# Side-chain replacements in a minibinder against a DUF4476 protein

A proline near the start of a target helix marks the site, with side chains from the binder's first and second helices gathered around it. The target is a DUF4476 domain-containing protein from Mucilaginibacter, and the binder is a helical miniprotein of 81 residues. All structures and changes in binding described here are computed, not measured.

Target sequence: MKKVLYTALLLALSFGAKLSAEQVRHRFEVPVHQKIQHPKQAMPDEQAHAILAAMQQKGSDGDKVLVLTAGVKDKGITTKQLTPLLKQFAADPGKLVSAKFAYPYTVDYKQYDKLKDLFADEDSKRELESYVSKHDR

Starting binder: MIDLIIDTAEQMLRTKNPRMRRANFKLLIQLVRSFLRSSDSPERREFKEMLRELLEEMLRNGGIDDPEQRRKMIRILRMMQ

The two are predicted to dock like this:
Amino acid sequence: MKKVLYTALLLALSFGAKLSAEQVRHRFEVPVHQKIQHPKQAMPDEQAHAILAAMQQKGSDGDKVLVLTAGVKDKGITTKQLTPLLKQFAADPGKLVSAKFAYPYTVDYKQYDKLKDLFADEDSKRELESYVSKHDR
Amino acid sequence: MIDLIIDTAEQMLRTKNPRMRRANFKLLIQLVRSFLRSSDSPERREFKEMLRELLEEMLRNGGIDDPEQRRKMIRILRMMQ
């Protein structure tokens, strides 16, 4: 209900509807950021390779995001395992949303800044750096 | 899946570079389409109904001038019929 309505309003803004982004954010509580408890153990390399193979079967970055996030959710991953997965994306938006999603599940999260080198656009690199800085705590 | 749609929409709205906003919008639409094609669930049904009503209202009452965005909206509506 509340999440679905928020999603609909964000989509309206994305289609160029004449709504204030501030009005949308004001109407919904800003999510309280819980402390991230990064996992201590990564998934087996075989599991990371299975995710990669499944991503390679998808024709769009959107479907690749879905495969990656489903494979990583509630599991541990290293930046070394994550790098080949992120390289499957054709464009930075998919890499970025996936990198932000994976951060709480990353064992070696202190190495996360090195992933910025996978991005083509400087704004994407800055967004990742900002995300890590805000969620490092 | 709805969380990823939210995250992508917020990412797009923070992006100032027009090229990157268009690339973000492309991803957003891909995720919406994938969600609409996914297994039926109460969350999917609720999202589908809300999105249909939203897009129909936006197309009727204007405010969306970009022909490409209007075409994408119409394509999404057709997926939900």
């Amino acid at each position: 209900m509340k999440k679905v309505l928020y999603t609909a309003l964000l989509l309206a803004l994305s289609f160029g509807a004449k709504l204030s982004a501030e009005q949308v954010r004001h109407r919904f509580e800003v999510p309280v950021h819980q402390k991230i408890q990064h996992p201590k153990q990564a998934m087996p390399d075989e599991q990371a390779h299975a995710i990669l193979a499944a991503m390679q079967q998808k024709g769009s970055d959107g479907d690749k995001v879905l495969v990656l996030t489903a494979g990583v959710k509630d599991k541990g991953i290293t930046t070394k395992q994550l790098t080949p997965l992120l390289k499957q994306f054709a464009a930075d938006p998919g890499k970025l949303v996936s990198a932000k999603f994976a951060y709480p599940y990353t064992v070696d999260y202190k190495q996360y800044d090195k992933l910025k080198d996978l991005f083509a656009d400087e704004d994407s690199k800055r967004e990742l750096e900002s995300y890590v800085s805000k969620h490092d705590r | 899946m709805i969380d990823l749609i939210i995250d992508t929409a917020e990412q797009m709205l923070r992006t100032k570079n027009p090229r990157m906003r268009r690339a973000n919008f492309k991803l957003l639409i891909q995720l919406v389409r994938s969600f609409l094609r996914s297994s039926d669930s109460p969350e999917r049904r609720e999202f589908k109904e809300m999105l249909r009503e939203l897009l129909e209202e936006m197309l009727r009452n204007g405010g969306i001038d970009d022909p490409e965005q209007r075409r994408k909206m119409i394509r999404i509506l057709r997926m939900m019929q």

At the start, binder helices 1 and 2 cover that proline, target Pro93, and the nearby surface from Gly62 to Thr69, while another face of the binder holds the target's N-terminal stretch, Met1 to Ala17. Each trial is made from and compared with the reference, the best design so far.

Trial 1. In simulations of the complex, L31V/E46D/L55M/M73Q binds about as favorably as the reference and is not kept. The shorter binder Val31 withdraws from target Val65 and Leu66, and Asp46 lets go of the target's N-terminus. Binder positions 55 and 73 move from target Phe15 to Leu10 and Leu13, respectively. The pose shifts, and new contacts from binder Ile6 may offset the losses.

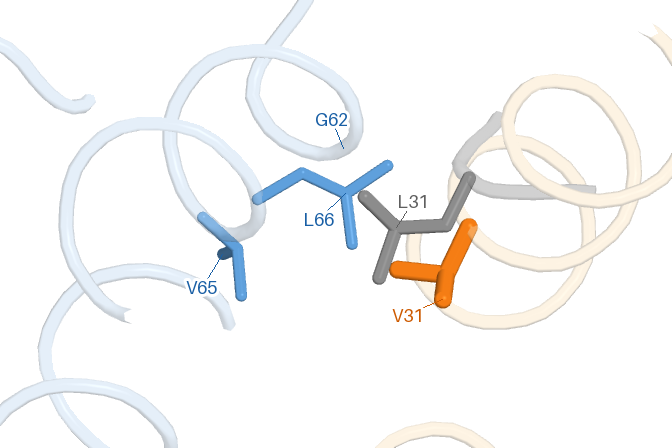
L31V beside target Gly62, Val65 and Leu66, with the old side chain gray, the new one orange and target residues blue. Here and below, any dashes link polar atoms that lie close in one sampled model; the text goes by what most predictions agree on, which may be fewer bonds.

Trial 2. Once D3N/M50K is made, the binder is expected to grip about as tightly as the reference, which stays. Binder Asn3 gives up the salt bridge to target Lys3. In a shifted pose, binder position 50 leaves target Val4, lies against Phe28 and pairs with Glu29, so one ion pair may simply substitute for another.

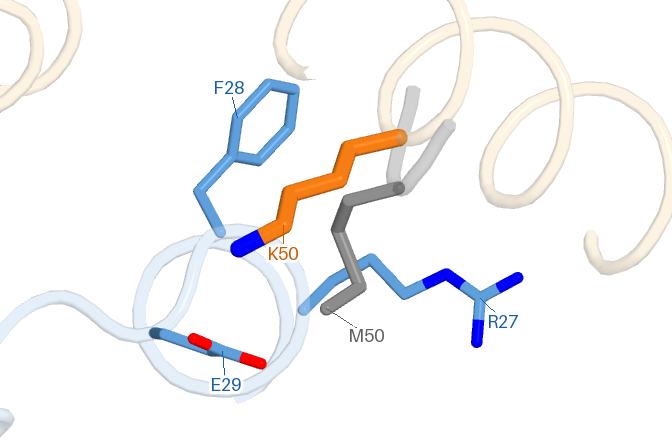
M50K near target Arg27, Phe28 and Glu29, with the old binder laid onto the new pose.

Trial 3. For L13M/M20S/V32I/S34R, the prediction is a binder on par with the reference, and nothing carries forward. Binder Met13 adds contact with target Ser14, while Ile32 loses target Leu11 and the pose moves. Binder Ser20 trades packing at target Pro93 and Asp121 for a hydrogen bond to the latter, and Arg34 turns a hydrogen bond with target Asp63 into a salt bridge. These exchanges appear to balance.

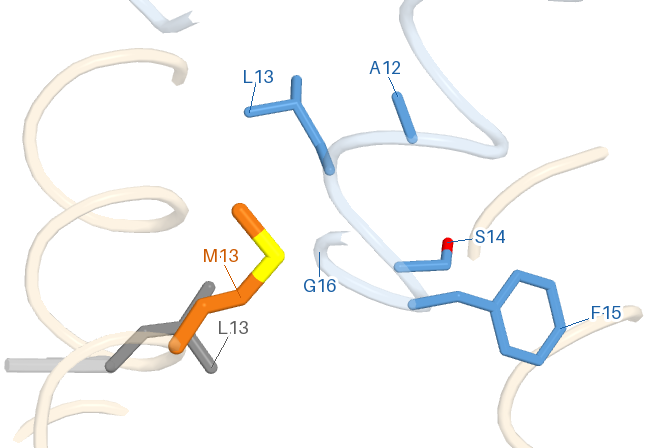
L13M along target Ala12 to Gly16, with the old binder laid onto the new pose.

Trial 4. With Q11N/S34G in place, the modelled target is engaged about as well as by the reference, which stands. Binder Asn11 keeps the hydrogen bond to target Lys100 but, being shorter than glutamine, no longer reaches the backbone of Pro93 and Val97. Binder Gly34 loses the bond to target Asp63. A shift in pose pairs binder Glu10 with target Arg25, which may compensate.

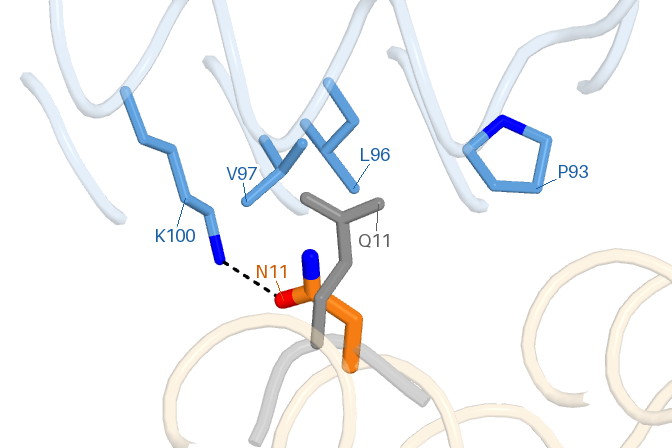
Q11N among target Pro93, Leu96, Val97 and Lys100.

Trial 5. The D7I/R37N/K72V/M73E variant binds about as favorably as the reference in simulation and is set aside. Binder Asp7 only grazes target Val97, whereas Ile7 rests against both Val97 and Lys100. The other replacements remove faint contacts with target Asp63 and Phe15, along with the packing of binder Met73 against Phe15. The added nonpolar contact brings no net benefit in this combination.

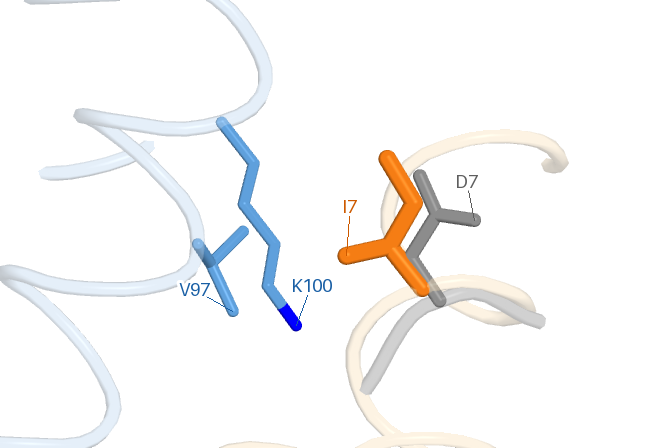
D7I beside target Val97 and Lys100, with the old binder laid onto the new pose.

Trial 6. Once D7E/E10I is made, the binder is predicted to grip more tightly, and this design becomes the reference. The longer binder Glu7 forms salt bridges with target Arg25 and Lys100, though it also approaches the like-charged Glu127. Binder position 10 leaves target Tyr6 and Leu10, and its isoleucine settles against Ala21, Val24 and Arg25. The pose shifts, bringing binder Ile6 onto target Phe28. A nonpolar side chain plausibly suits the alanine and valine of this target helix better than glutamate does, but neither replacement is tested alone.

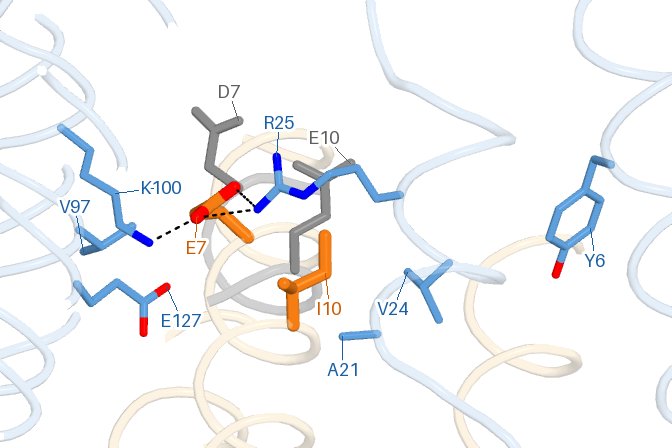
D7E/E10I with target Tyr6, Ala21, Val24, Arg25, Val97, Lys100 and Glu127.

Trial 7. For I10T/N61E, the prediction is a looser binder than the reference, and the pair is dropped. Small, polar binder Thr10 loses the target's Ala21, Val24 and Arg25 patch, and Glu61 loses the contact that asparagine makes with target Lys18. Binder helix 1 returns to target Lys3 and Thr7 and gives up Phe28. This reversal suggests that Ile10 helps hold the newer arrangement.

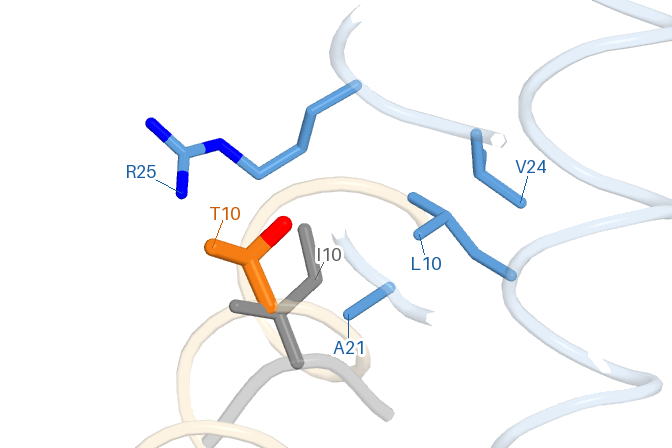
I10T with target Leu10, Ala21, Val24 and Arg25.

Trial 8. With D3N/S39P/E57T/N61D in place, the target is predicted to be engaged better, and all four replacements enter the reference. Binder position 61 exchanges packing against target Lys18 for a backbone-to-backbone hydrogen bond with Leu19. Binder Thr57 stays on target Leu19 while releasing target Leu13. Binder Asn3 only brushes target Val30, and Pro39, like the serine before it, makes no lasting contact. Pinning the target loop by its backbone may explain the gain, although no single replacement can take the credit.

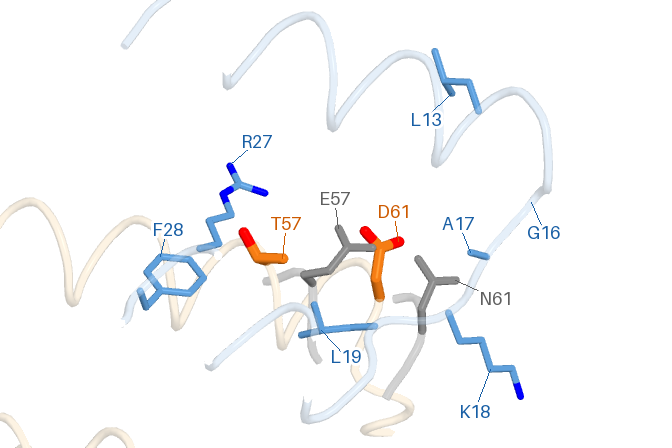
N61D/E57T near target Leu13, Gly16 to Leu19, Arg27 and Phe28.

Trial 9. In the simulated complex, L31T/M50I binds about as favorably as the reference and is not adopted. Binder Thr31 keeps target Gly62 but loses Leu66, and Ile50 only skims target Phe28, against which methionine packs. Binder Asn3 gains a hydrogen bond to the backbone of target Val30. Both replaced positions seem to tolerate reduced packing.

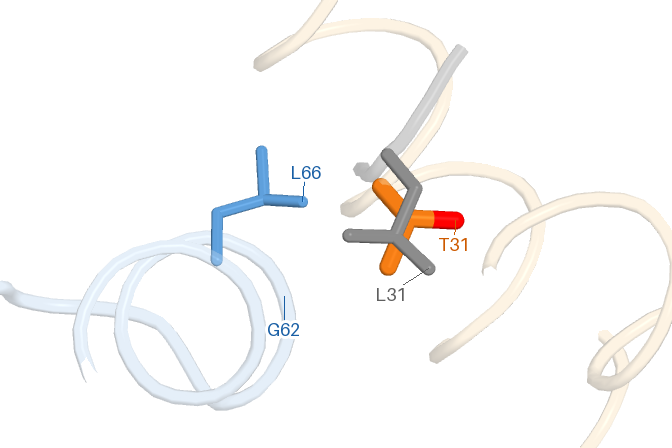
L31T beside target Gly62 and Leu66.

Trial 10. Once I6W/Q11G/A23M/T57I is made, the computed grip is far looser than that of the reference, which is retained. Binder Gly11 has no side chain to bond with the backbone of target Pro93 and Val97 or to cover Leu96. Binder Trp6 keeps target Phe28 but loses Val30, Met23 adds target Ala91, and Ile57 moves from target Leu19 to Leu13. The lost glutamine and the added bulk could both contribute to the displaced pose.

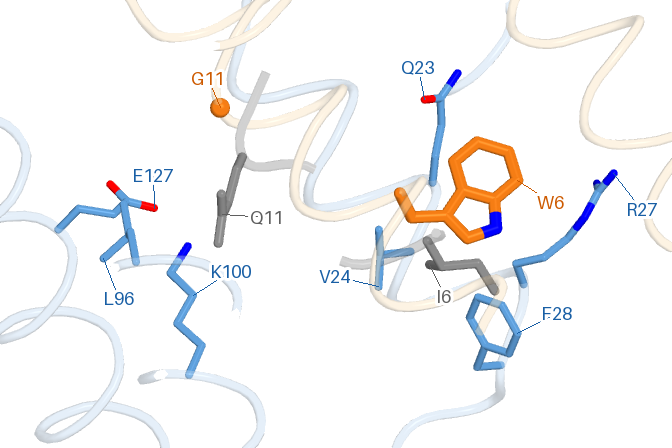
I6W/Q11G with target Val24, Arg27, Phe28, Leu96, Lys100 and Glu127.

Trial 11. For E7D/Q11R, predicted binding is on par with the reference, so the reference stays. Binder Asp7 keeps the salt bridge to target Lys100 but not the one to Arg25. Binder Arg11 loses the glutamine's bonds to the target backbone, yet remains on Leu96 and pairs with Glu127, despite the nearby positive Lys100. The new ion pair may make up for the missing bonds.

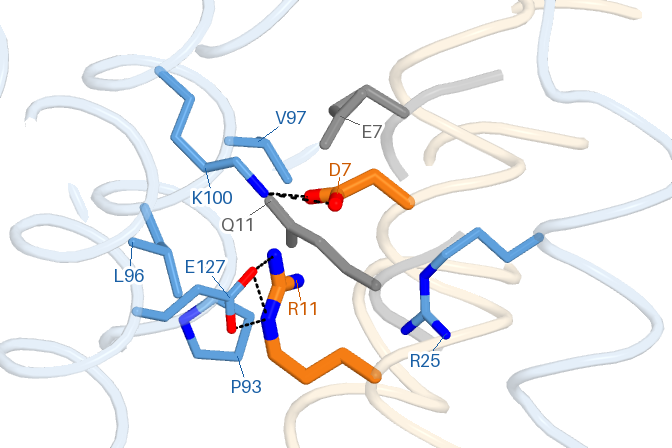
Q11R/E7D among target Arg25, Pro93, Leu96, Val97, Lys100 and Glu127.

Trial 12. With I6V/I10D/Q11L/N17I in place, the modelled target is engaged less well, and the set is discarded. Binder Asp10 retains only target Ala21, while Val6 moves from target Phe28 and Val30 to Val24 and Arg25. Binder Leu11 lies against target Glu127, without the glutamine's hydrogen bonds, and position 17 remains marginal. A charge on a largely nonpolar patch and a hydrocarbon beside a carboxylate are both plausible costs.

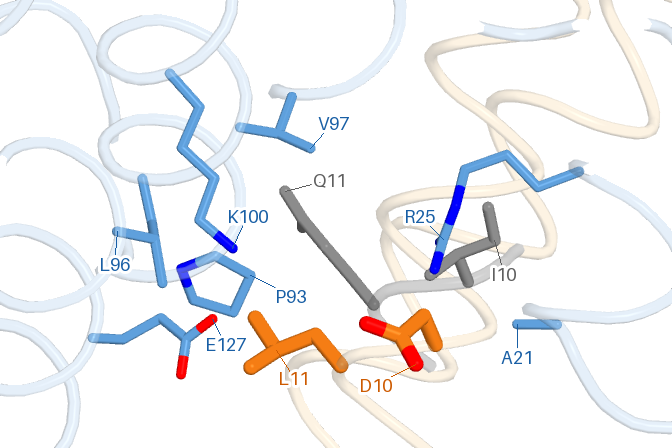
Q11L/I10D with target Ala21, Arg25, Pro93, Val97 and Glu127.

Trial 13. In simulation, M1L/Q11R/A23D/L54I binds far less favorably than the reference and is rejected. Binder Arg11 makes the same contacts as in trial 11, so it is unlikely to explain the drop alone. Binder Ile54 leaves target Val24 and Phe28 for Leu10 and Leu13, Asp23 brings a charge against target Ala91 and Pro93, and Leu1 nearly loses target Leu66. As the pose shifts, binder Leu4 comes off target Val65, Thr69 and Phe101. Lost packing in both regions is a likely cause.

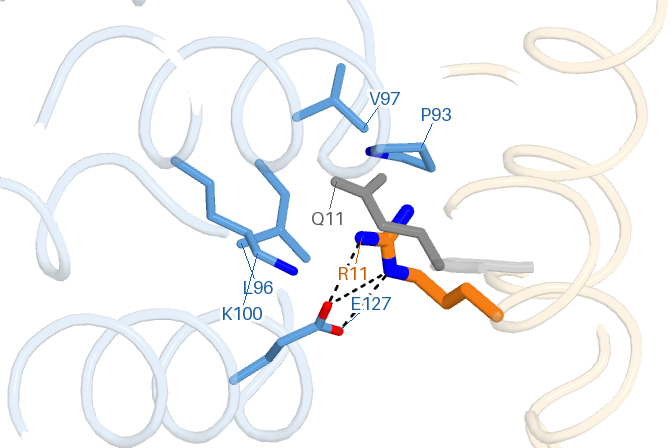
Q11R among target Pro93, Leu96, Val97, Lys100 and Glu127.

Trial 14. Once I10R/Q30D is made, the binder is expected to hold more loosely, and the reference is unchanged. Binder Arg10 finds no stable partner, perhaps because target Arg25, part of the patch that isoleucine covers, repels it. Binder Asp30 touches target Ser60 and Gly62 but cannot keep the hydrogen bond to the Gly62 backbone. The pose moves, and binder Glu7 loses its bridge to target Arg25.

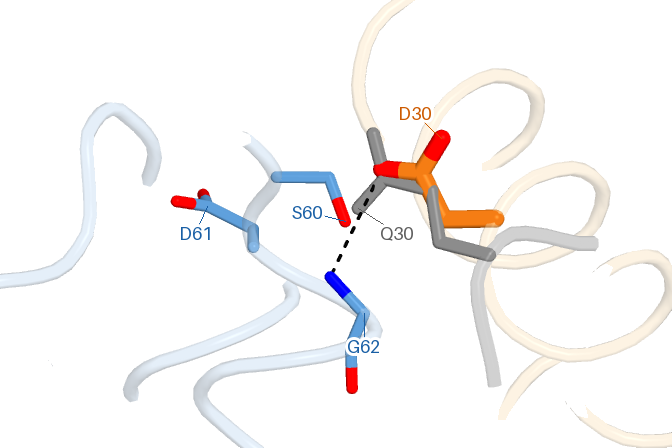
Q30D beside target Ser60, Asp61 and Gly62.

Trial 15. For M1I/L4S/N24I/Q30L, the prediction is a far looser binder, which is not kept. Binder Ile1 and Ile24 preserve the contacts with target Leu66 and Pro93. Binder Ser4, however, scarcely reaches the surface that leucine fills at target Val65, Thr69 and Phe101, and Leu30 cannot hydrogen-bond to target Gly62. Binder Gln11 also loses its bonds to the target backbone. Unfilled nonpolar space and missing hydrogen bonds probably add together.

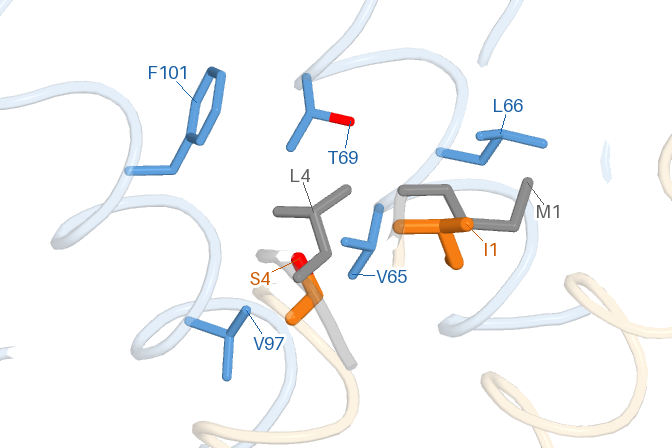
L4S/M1I with target Val65, Leu66, Thr69, Val97 and Phe101.

Trial 16. With I6E/L13W in place, computed engagement is far worse than with the reference, which stands. Binder Glu6 abandons target Phe28 and Val30 for Tyr6, Thr7 and a salt bridge with Lys3. Bulky binder Trp13 keeps target Val24 and reaches Phe28, but loses Leu19 and Ala21. As in trial 7, helix 1 ends up against the target's N-terminal stretch, and the new ion pair apparently cannot repay the lost packing.

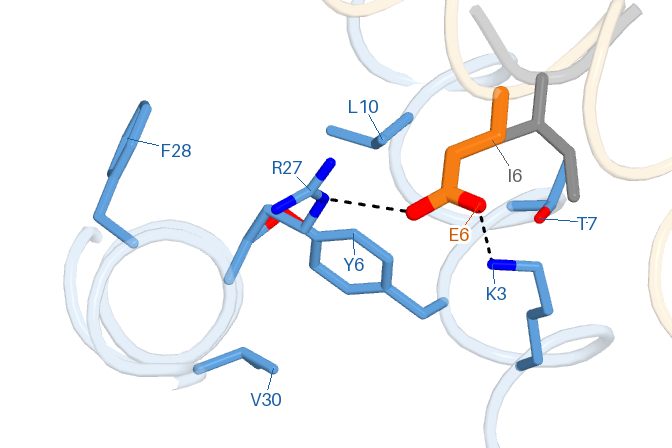
I6E with target Lys3, Tyr6, Thr7, Phe28 and Val30.

Trial 17. The D40G/D61E variant binds about as favorably as the reference in simulation and is not carried forward. Binder position 40 has no lasting target contact in either form. Binder Glu61 preserves the main-chain hydrogen bond with target Leu19 and adds some packing there. Since the same glutamate makes no contact in trial 7, this bond probably depends more on the surrounding pose than on the side chain.

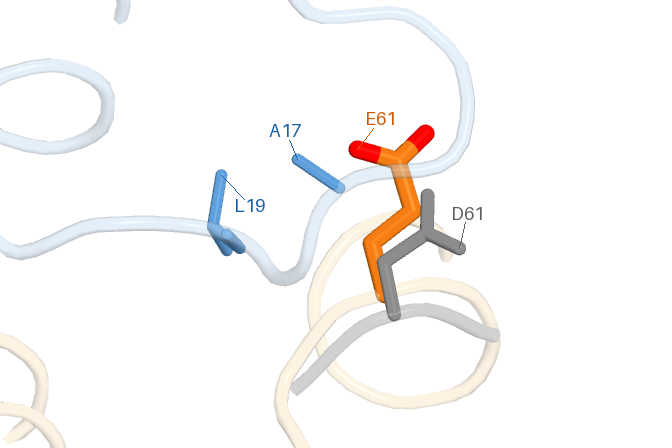
D61E beside target Ala17 and Leu19.

Trial 18. Once E7D/T8V/R14K/M50I is made, the predicted grip roughly matches that of the reference, which stays. Binder Asp7 loses the salt bridges to target Arg25 and Lys100, and Ile50 again eases off target Phe28. Binder Val8 sits more fully against target Val97 than threonine does, and Lys14 preserves the arginine's pairing with target Glu127. Together with trial 11, this suggests that the Glu7 bridges are dispensable, at least alongside these other changes.

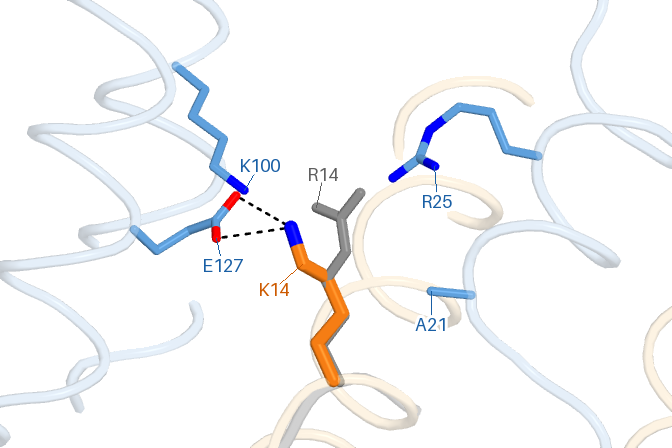
R14K among target Ala21, Arg25, Lys100 and Glu127.

Trial 19. For E7Y/I10M, the prediction is a looser binder than the reference, and the pair is dropped. Binder Tyr7 leaves target Arg25, Val97 and Lys100 for Val30, while Met10 touches the same target residues as isoleucine. Lost salt bridges are tolerated in trial 18, so the contacts alone do not explain the result. The bulk of tyrosine or the flexibility of methionine may matter.

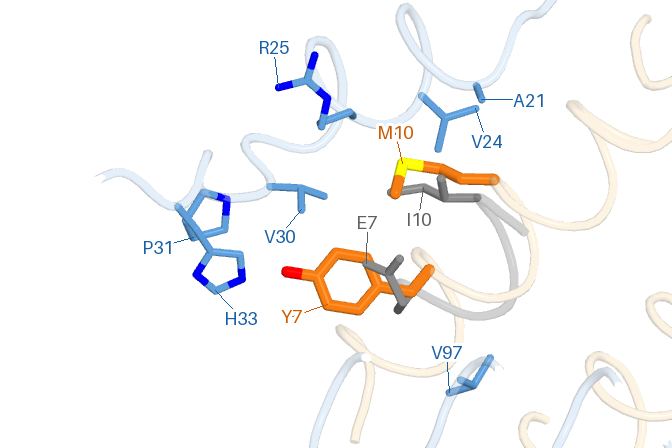
I10M/E7Y with target Ala21, Val24, Arg25, Val30 and Val97.

The best design overall is the reference set in trial 8, carrying D3N/D7E/E10I/S39P/E57T/N61D. It is predicted to bind far better than the starting design, and its interface is modelled with confidence.

Final binder: MINLIIETAIQMLRTKNPRMRRANFKLLIQLVRSFLRSPDSPERREFKEMLRELLETMLRDGGIDDPEQRRKMIRILRMMQ

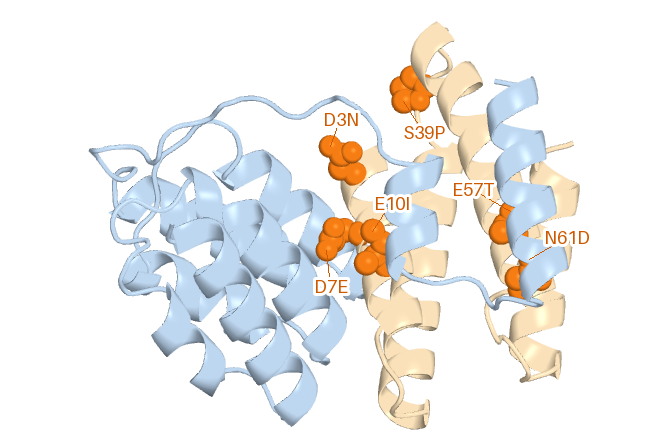
The whole final complex, with the target pale blue, the binder pale orange and the side chains that differ from the start as orange spheres.

The predictions favor a binder that holds the target's Leu19 to Val30 segment together with the surface around Pro93. On binder helix 1, this calls for medium-sized aliphatic side chains: Ile10 against target Ala21, Val24 and Arg25; Ile6 against target Phe28 and Val30; Leu13 against target Leu19, Ala21 and Val24; and Leu4 against target Val65, Thr69 and Phe101. From helix 3, binder Leu54 adds packing at target Val24 and Phe28. Because replacements always come in groups, the importance of each position is inferred.

The favored polar contacts allow more choice. Binder position 11 suits a long hydrogen-bond donor, either glutamine for the backbone of target Pro93 and Val97 or, in one combination, arginine for Glu127. Binder position 7 accepts either acid near target Lys100, position 14 either arginine or lysine near target Glu127, and position 61 either acid when its backbone meets target Leu19. Binder Gln30 supplies a hydrogen bond to the backbone of target Gly62.

The predictions disfavor combinations that put polar or charged residues at binder positions 4, 6 or 10, large aromatics at 6, 7 or 13, or glycine or leucine at 11. They also disfavor changes that draw helix 1 back toward target Lys3 and Thr7, even when a new salt bridge forms there.